A protein surface that mixes hydrocarbon with charge sets its partner a double problem. Nonpolar side chains must be covered closely enough to exclude water, while the charged groups around them must either stay solvated or find a partner. The site considered here is of this kind, with helices and strands that present aliphatic and aromatic side chains among lysines and carboxylates. It belongs to a plasmid stabilization protein from an unclassified Candidatus Peregrinibacteria organism, and the sequence may represent a single domain.

Target sequence: MTDKIQKFFDSQDEKTKARLKKKLEDVEDNPFYGRNIKRMAGYGKNVYRLRVGDIRIIYLVNSNRSIEILDVDYRGNIY

The binder is a nanobody, with starting sequence: QVQLQESGGGLVQAGGSLRLSCAASGRSSRIAAVGWFRQAPGKEREFVAAIILILTITKYVDSVKGRFTISRDNSKNTVYLEMNSLKPEDTAVYYCGARSFYSLQLSSSEDYRYWGQGTQVTVSS

Backbone model:
């Protein structure tokens, strides 16, 4: 019933969820720049990757600056 | 398409409690956030509370903090709004909305694509 993205987040322990929450808040404030943010040229306009430890989140920045999570997984399992 | 159904509204005296439910059906696996909004006659629809499902991130309008609690039940594909210490100013039609976007900006009704039909909450003094 839950998609891949939801399953991935649901599988994380509470410490990791808190860290992910904080990093996503930081992205909402500045979705385009940061040491853990990389533009994913070749994946389409306004697509970025957020790095949180071993976790990689691929997201799209919408015109209202909201983000749409396109994929999430551990490094090596994503791209 | 996602379909939403609110329930749990009714008439209650001030100081009382109600629990609203927002049940999702259809393609509910694409829901990233659910928000509760309310609208009194002659007024604009206003934000009440919302939850981002992937991390259980919640936000509330200040006037309901400490009185209302939003939560989810993944096994029933349902989001709840527990309303305690109700006041006459809480009287409104309550709507749940859903969207597929993962965003911490939860209070804009324009970002919610799917809506229920509403449930009336009336708080008498």
């Amino acid at each position: 019933m839950t998609d891949k993205i939801q399953k991935f987040f649901d599988s994380q322990d509470e410490k990791t969820k808190a860290r992910l929450k904080k990093k996503l808040e930081d992205v909402e404030d500045n979705p385009f720049y940061g040491r853990n943010i990389k533009r994913m040229a070749g994946y389409g306009k306004n697509v970025y990757r957020l790095r949180v430890g071993d976790i990689r989140i691929i997201y799209l920045v919408n015109s209202n600056r909201s983000i749409e999570i396109l994929d999430v997984d551990y490094r090596g399992n994503i791209y | 398409q996602v379909q939403l159904q609110e329930s749990g509204g009714g008439l209650v005296q001030a100081g009382g409690s109600l629990r609203l439910s927002c049940a999702a059906s259809g393609r509910s696996s694409r829901i990233a956030a659910v928000g509760w909004f309310r609208q009194a006659p002659g007024k604009e629809r206003e934000f009440v509370a919302a939850i981002i499902l992937i991390l259980t991130i919640t936000k509330y309008v200040d006037s309901v903090k400490g009185r209302f609690t939003i939560s989810r039940d993944n096994s029933k594909n349902t989001v709840y709004l527990e309303m305690n210490s109700l006041k006459p100013e809480d009287t409104a039609v309550y709507y749940c909305g859903a969207r597929s976007f993962y965003s911490l900006q939860l209070s804009s009704s324009e970002d919610y694509r799917y809506w229920g039909q509403g449930t009336q909450v009336t708080v008498s003094s």

Residues are numbered sequentially along each chain, without an antibody numbering scheme. Every structure and outcome below is a prediction, and none rests on a binding measurement.

In the starting model, the binder's CDR2 lies on the target's helices: Ile54 against target Gln6 and Phe9, Leu55 against Phe9, Lys17 and Leu20, and Ile57 against Lys21. From CDR3, Phe101 meets target Glu68 and Leu104 meets target Glu28, while framework Arg72 forms a salt bridge with target Asp10. Each variant is compared with its parent, the best design up to that point, and every change is made in the binder.

Leu53Glu + Ile54Val + Tyr102Val + Leu104Lys ranks lower than the starting design. The variant has no reliable placement on the target, so its contacts cannot be read. It shortens the side chain that covered target Phe9 and puts a carboxylate where Leu53 grazed target Asp10. Either could hurt, and any attraction between Lys104 and target Glu28 is not enough to rescue the combination.

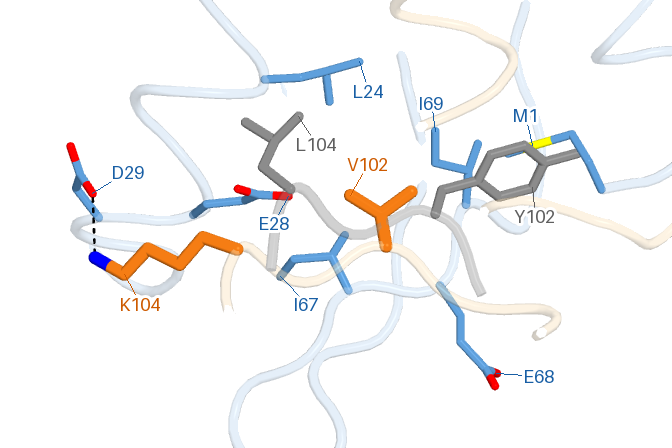
Tyr102Val and Leu104Lys near target Leu24, Glu28 and Ile67 to Ile69, with old side chains in gray, new ones in orange and target residues in blue, as in all close-ups. Throughout, dashed lines are the polar contacts of just the one model drawn; only those that persist from model to model count as bonds in the text.

Ile31Asp, in CDR1, is predicted to be tolerated, with little change in rank. The isoleucine only brushed target Gln6, and the aspartate makes no lasting contact. A salt bridge appears between binder Arg30 and target Asp3 without bringing a net benefit, and the parent is retained.

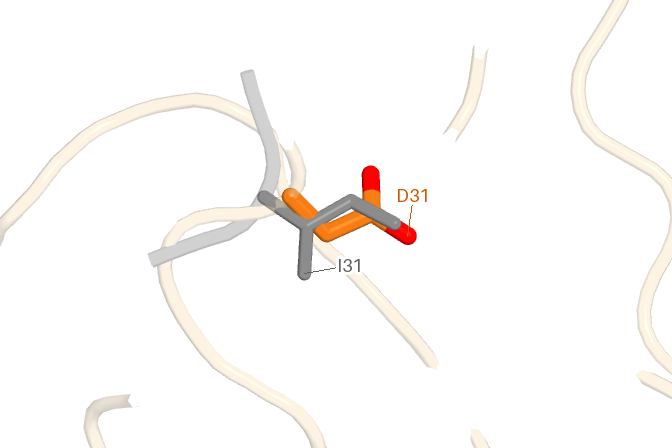
Ile31Asp, with no target residue near enough to be drawn.

With Ser29Leu + Ile57Leu + Tyr102Leu + Leu104Glu, the modelled interface deteriorates, and the binder's position becomes uncertain. Leu104 lay against target Glu28, so a glutamate here would bring like charges together. Repulsion is a reasonable suspect, though the contact of binder residue 57 with target Lys21 is altered at the same time.

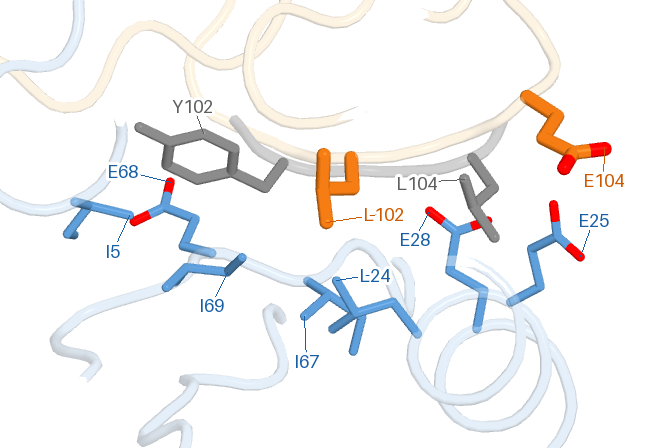
Tyr102Leu and Leu104Glu near target Leu24, Glu25, Glu28 and Ile67 to Ile69.

Gln105Arg ranks higher and becomes the parent. The glutamine grazed target Glu28, and one might expect an arginine to pair with that carboxylate, but it holds no steady contact at all. The new contacts arise elsewhere in CDR3, where Phe101 settles against target Ser66 and Tyr102 against target Leu24 and Ile67. The benefit seems to be indirect, through the way the loop sits.

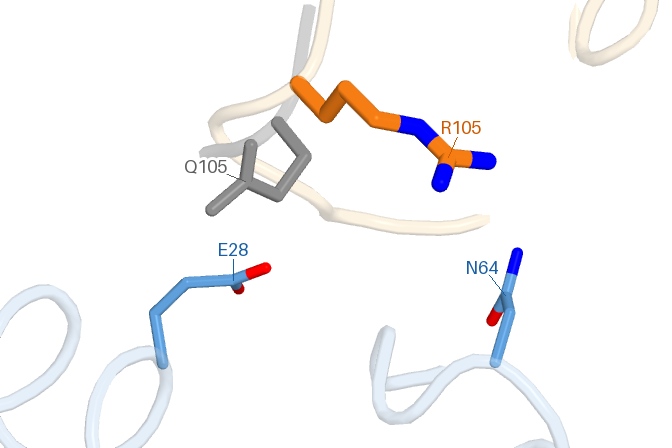
Gln105Arg with target Glu28 and Asn64.

Arg30Lys + Ile57Tyr + Arg105Pro + Asp111Glu brings a large predicted loss. No dependable complex emerges. Of the replaced residues, only Ile57 made a substantial contact, with target Lys21, and a tyrosine ring may fit that spot poorly. Proline also restricts the CDR3 backbone, but these effects cannot be separated from each other or from the two conservative changes.

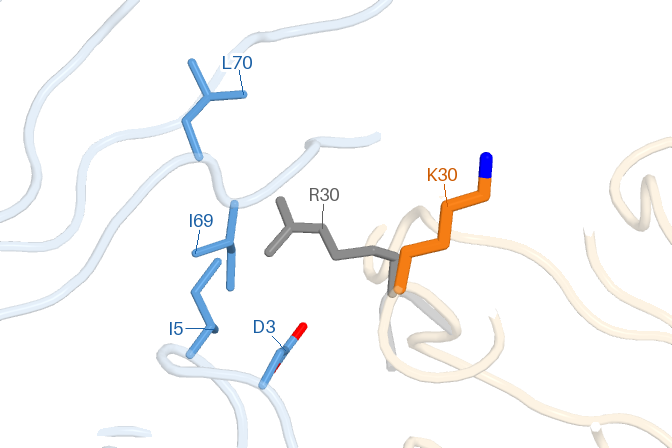
Arg30Lys, laid onto the parent's pose, near target Asp3, Ile5, Ile69 and Leu70.

Ser29Asp is predicted to be damaging in this parent. The serine lightly touched target Met1 and Asp3, and the aspartate just reaches Thr2. Further away, binder Tyr102 gives up target Leu24 and Ile67, including a backbone hydrogen bond to the latter, and moves to Ile5 and Ile69. This rearrangement may be the cost, although the slight contacts at position 29 do not explain it.

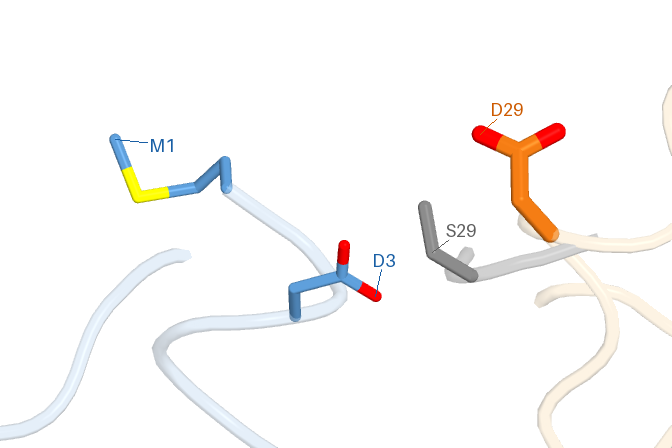
Ser29Asp with target Met1 and Asp3.

The modelled interface improves with Thr56Asp + Arg99Leu + Phe101Leu + Ser103Lys, and all four changes are carried forward. The binder shifts on the target. Residue 101 moves from target Ser66 to Glu68, and residue 103 trades a hydrogen bond with target Glu28 for contact with Glu68, an acidic neighbor that should suit lysine. Asp56 lies at the margin of target Lys21, and Leu99, like the arginine before it, has no steady partner.

In the new pose, binder Lys59 forms a salt bridge with target Glu28, while the bridge from binder Arg72 to target Asp10 is lost. Tyr102 leaves target Leu24 for Ile5, and its backbone hydrogen bond moves from Ile67 to Ile69. Leu104 now bonds to the backbone of target Ile67, so CDR3 runs along the target strand in a new register. No single change can be credited with the gain.

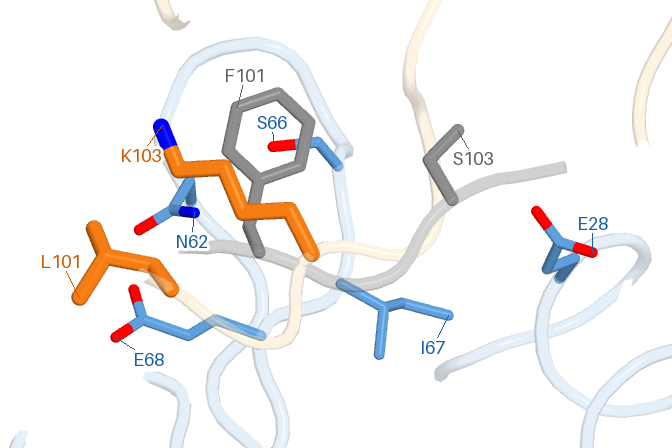
Phe101Leu and Ser103Lys with target Glu28, Asn62, Ser66, Ile67 and Glu68.

Leu104Gly ranks far lower than this new parent. The leucine rested against target Leu24, Glu28 and Ile67, bridging helix and strand, and without it the model finds no secure arrangement. Glycine can still make a backbone hydrogen bond, so the likely causes are the lost nonpolar cover and the added flexibility of the loop.

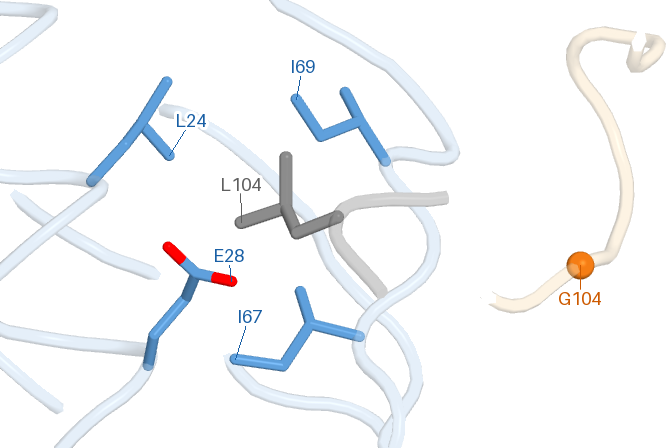
Leu104Gly, laid onto the parent's pose, with target Leu24, Glu28, Ile67 and Ile69.

Ile57Leu gives a predicted loss. Both isomers lie against target Lys21, whose methylene chain offers a nonpolar surface, so the contacts do not account for the difference. Isoleucine's branching close to the backbone may give a better fit or a steadier CDR2.

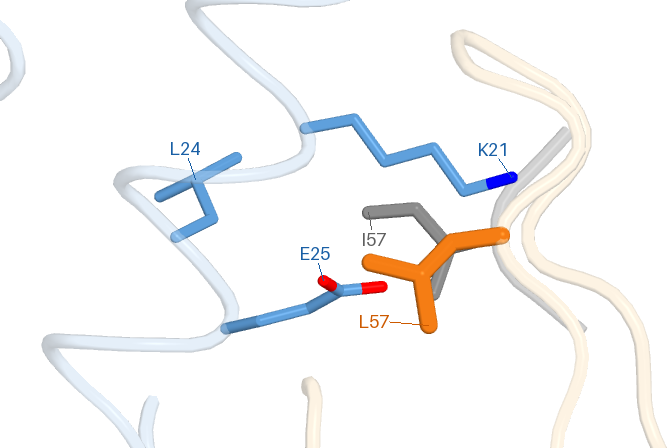
Ile57Leu with target Lys21, Leu24 and Glu25.

Arg30Ser + Tyr102Pro + Lys103Ser + Arg105Asn is predicted to be severely damaging. Each replaced residue had a role in the parent: Arg30 paired with target Asp3, Tyr102 bonded to Asp3 and the Ile69 backbone, Lys103 lay on Glu68, and Arg105 reached Ser66 and the Asn64 backbone. Proline, lacking an amide hydrogen, is also poorly suited to strand pairing. With so much removed, the variant cannot be placed with confidence.

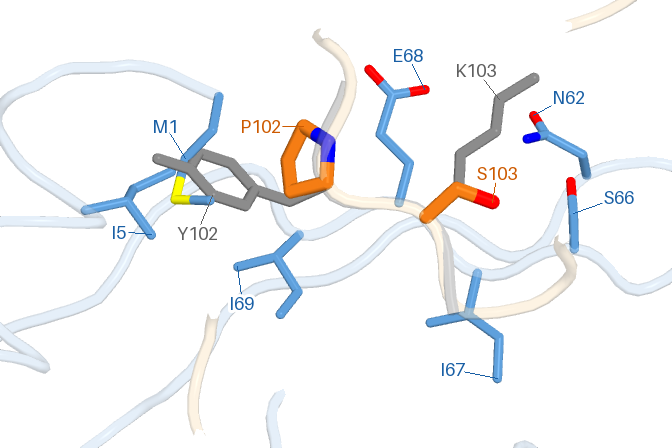
Tyr102Pro and Lys103Ser near target Ile5 and Ser66 to Ile69.

Arg30Ser on its own ranks lower. The salt bridge with target Asp3 disappears, and the short, neutral serine only skims Thr2. This isolates one part of the preceding combination and suggests that a long cationic side chain is useful at this edge of the site.

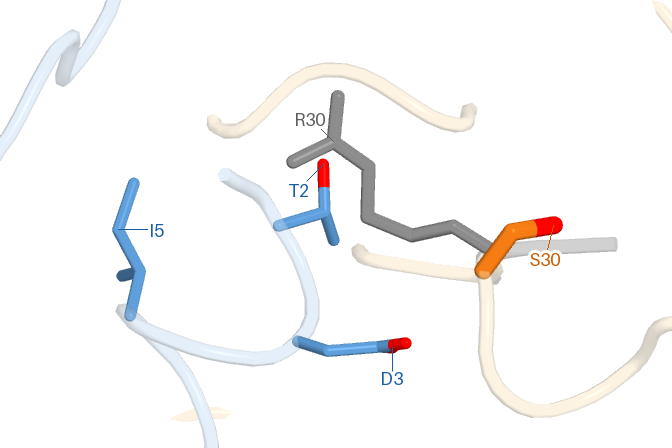
Arg30Ser with target Thr2, Asp3 and Ile5.

Under Leu53Ile + Asp56Glu + Leu101Tyr + Tyr102Val, the modelled interface deteriorates sharply. Ile53 comes closer to target Gln6, Glu56 stays at the fringe of Lys21, and binder Ser100 gains a backbone hydrogen bond to Thr2. However, Val102 retains only target Ile69 and its backbone bond, giving up Asp3 and Ile5. Tyr101 scarcely meets target Glu68, and Lys103 loses it. The thinner CDR3 contact probably outweighs the additions.

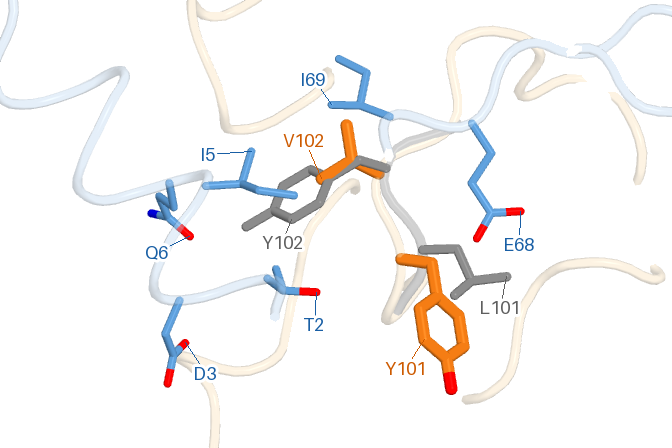
Tyr102Val and Leu101Tyr with target Thr2, Asp3, Ile5, Gln6, Glu68 and Ile69.

A large predicted loss accompanies Ser28Thr + Asp56Ser + Tyr102Phe + Ser107Ala. Residues 28 and 107 remain out of steady contact, while Ser56 and binder Ile31 gain backbone hydrogen bonds to target Lys21 and Gln6, respectively. Phe102 keeps target Ile5 and Ile69 and adds Thr2 and Gln6, but loses the hydrogen bond to Asp3, and binder Leu104 slips off target Leu24. The missing tyrosine hydroxyl may matter, though it is not tested alone and the contacts hardly explain so large a drop.

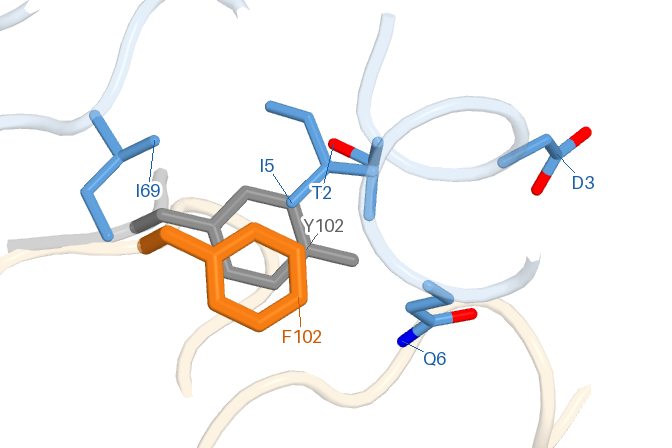
Tyr102Phe with target Thr2, Asp3, Ile5, Gln6 and Ile69.

Ile54Val + Ile57Leu + Leu101Phe + Leu104Tyr ranks well below the parent and yields no trustworthy pose. All the new side chains are largely hydrophobic, but each reshapes an existing contact. Ile57Leu is already unfavorable alone, valine offers less to target Phe9, and tyrosine may be too bulky between target Leu24 and Ile67. Hydrophobic character without the matching shape appears insufficient.

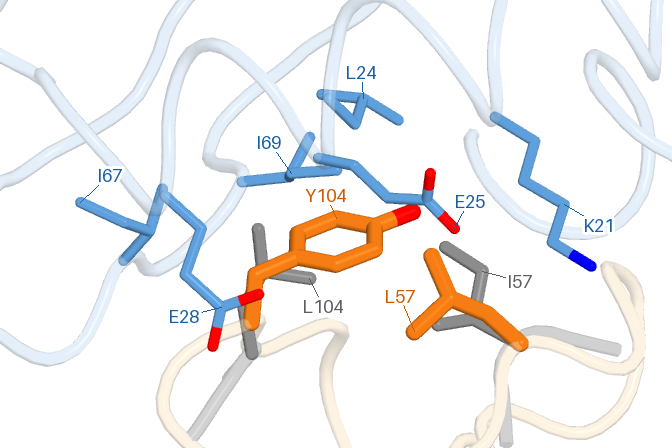
Leu104Tyr and Ile57Leu with target Lys21, Leu24, Glu25, Glu28, Ile67 and Ile69.

For Ser28Thr + Leu55Gly + Leu101Arg + Arg105Gly, the predicted loss is heavy. Leu55 sat among target Phe9, Lys17, Leu20 and Lys21, and glycine would leave that patch uncovered. The variant also removes the Arg105 side chain and puts a charge where Leu101 met target Glu68. Leu55 is the likeliest source of the damage, but the model leaves the docking unresolved and cannot confirm it.

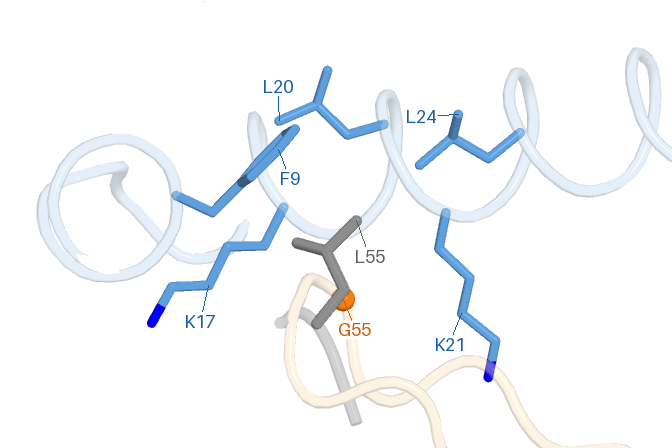
Leu55Gly, with target Phe9, Lys17, Leu20, Lys21 and Leu24.

Ser29Asp + Arg30Lys + Ile52Leu + Arg105Ala is predicted to be advantageous and becomes the parent. Lys30 preserves the salt bridge with target Asp3, Asp29 just touches Met1, and Leu52, like its predecessor, has no steady contact. Ala105 gives up the hydrogen bond to the target Asn64 backbone and lies loosely near Glu28, Ser66 and Ile67. These contacts offer no clear reason for the gain. Ser29Asp was unfavorable alone in the earlier pose, so either its effect depends on context or the other changes compensate.

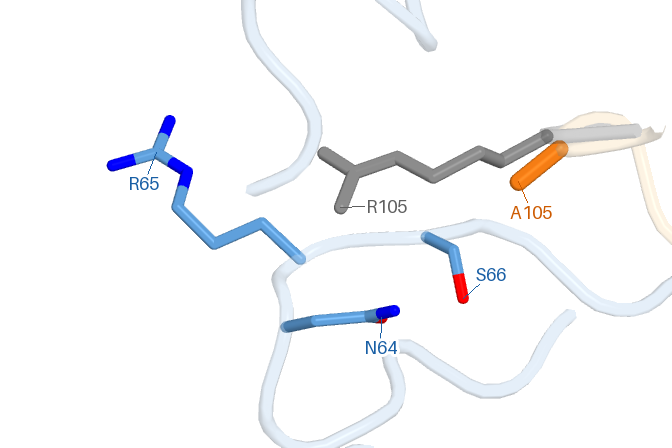
Arg105Ala with target Asn64, Arg65 and Ser66.

Asp29Ala leaves the ranking essentially unchanged, and the parent stays. The faint contact with target Met1 vanishes at no apparent cost, which suggests that the carboxylate at position 29 contributes little to the preceding gain.

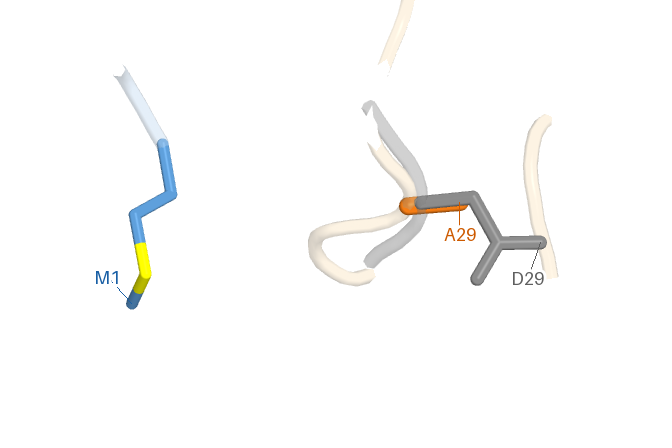
Asp29Ala with target Met1.

With Leu53Ser + Leu55Tyr + Asp56Glu + Ile57Glu, the modelled interface deteriorates greatly, and no convincing complex remains. In the parent, Leu53 and Asp56 make backbone hydrogen bonds to target Gln6 and Lys21, Leu55 covers the patch around Phe9, and Ile57 lies on Lys21 and Leu24. A glutamate at 57 might seem a natural match for the lysine, but it would also put charge against a leucine. Together with the larger ring at 55, this plausibly spoils the nonpolar face of CDR2.

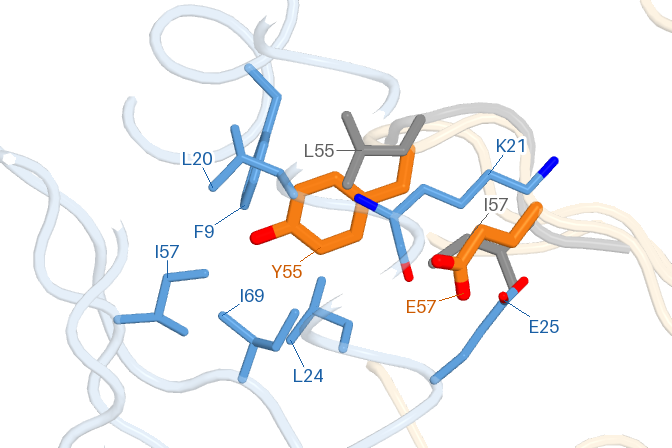
Leu55Tyr and Ile57Glu, laid onto the parent's pose, with target Phe9, Leu20, Lys21, Leu24 and Glu25.

Tyr102Leu ranks lower. Leucine keeps the backbone hydrogen bond with target Ile69 and touches Thr2 and Ile5, but it loses the close fit against Ile69 and all contact with Asp3. The salt bridge from binder Lys30 to target Asp3 goes too. Tyrosine seems to suit this position because its ring covers the target's isoleucines while its hydroxyl can reach the aspartate.

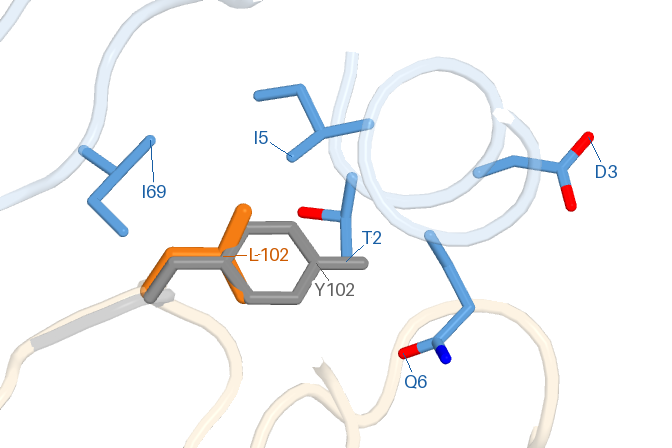
Tyr102Leu with target Thr2, Asp3, Ile5, Gln6 and Ile69.

The best design overall is therefore the parent established by Ser29Asp + Arg30Lys + Ile52Leu + Arg105Ala. It ranks far above the starting design, and its interface is predicted with confidence. Relative to the start, it carries Ser29Asp + Arg30Lys + Ile52Leu + Thr56Asp + Arg99Leu + Phe101Leu + Ser103Lys + Gln105Ala.

Its sequence is: QVQLQESGGGLVQAGGSLRLSCAASGRSDKIAAVGWFRQAPGKEREFVAAILLILDITKYVDSVKGRFTISRDNSKNTVYLEMNSLKPEDTAVYYCGALSLYKLALSSSEDYRYWGQGTQVTVSS

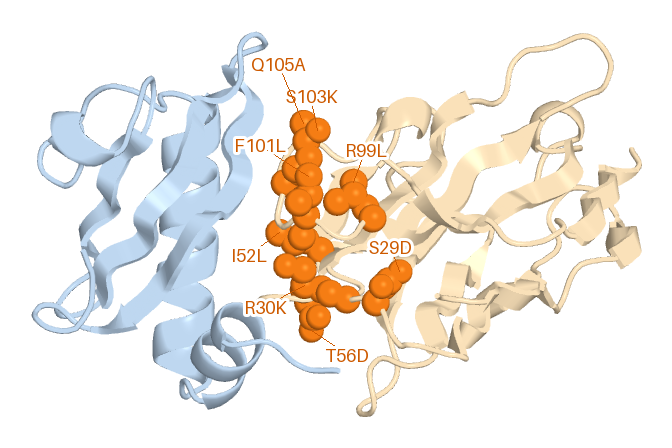
The whole final complex, with the target in pale blue, the binder in pale orange and the side chains that differ from the start as orange spheres.

Against this target, the predictions favor a binder that covers the helices with aliphatic side chains and pairs its backbone with the neighboring strand. In CDR2, that means Ile54 on target Gln6 and Phe9, Leu55 in the patch formed by Phe9, Lys17, Leu20 and Lys21, and Ile57 on Lys21 and Leu24. In CDR3, Tyr102 and Leu104 bond to the backbone of target Ile69 and Ile67, the former supplying a ring and a hydroxyl and the latter a compact nonpolar side chain. Leu101 and Lys103 lie against target Glu68. Around this core, binder lysines 30, 59 and 76 meet target Asp3, Glu28 and Asp10, respectively.

Single changes give the firmest guidance, favoring a positive charge at binder position 30, isoleucine over leucine at 57, tyrosine over leucine at 102, and leucine far over glycine at 104. The evidence for positions 54 and 55 comes only from their contacts and from combined changes. Positions 29 and 31 show some latitude, depending on the parent, and position 105 accepts both arginine and alanine in improved designs. The predictions disfavor variants that shrink, enlarge or charge the central nonpolar side chains, even where a nearby target charge seems to invite a partner.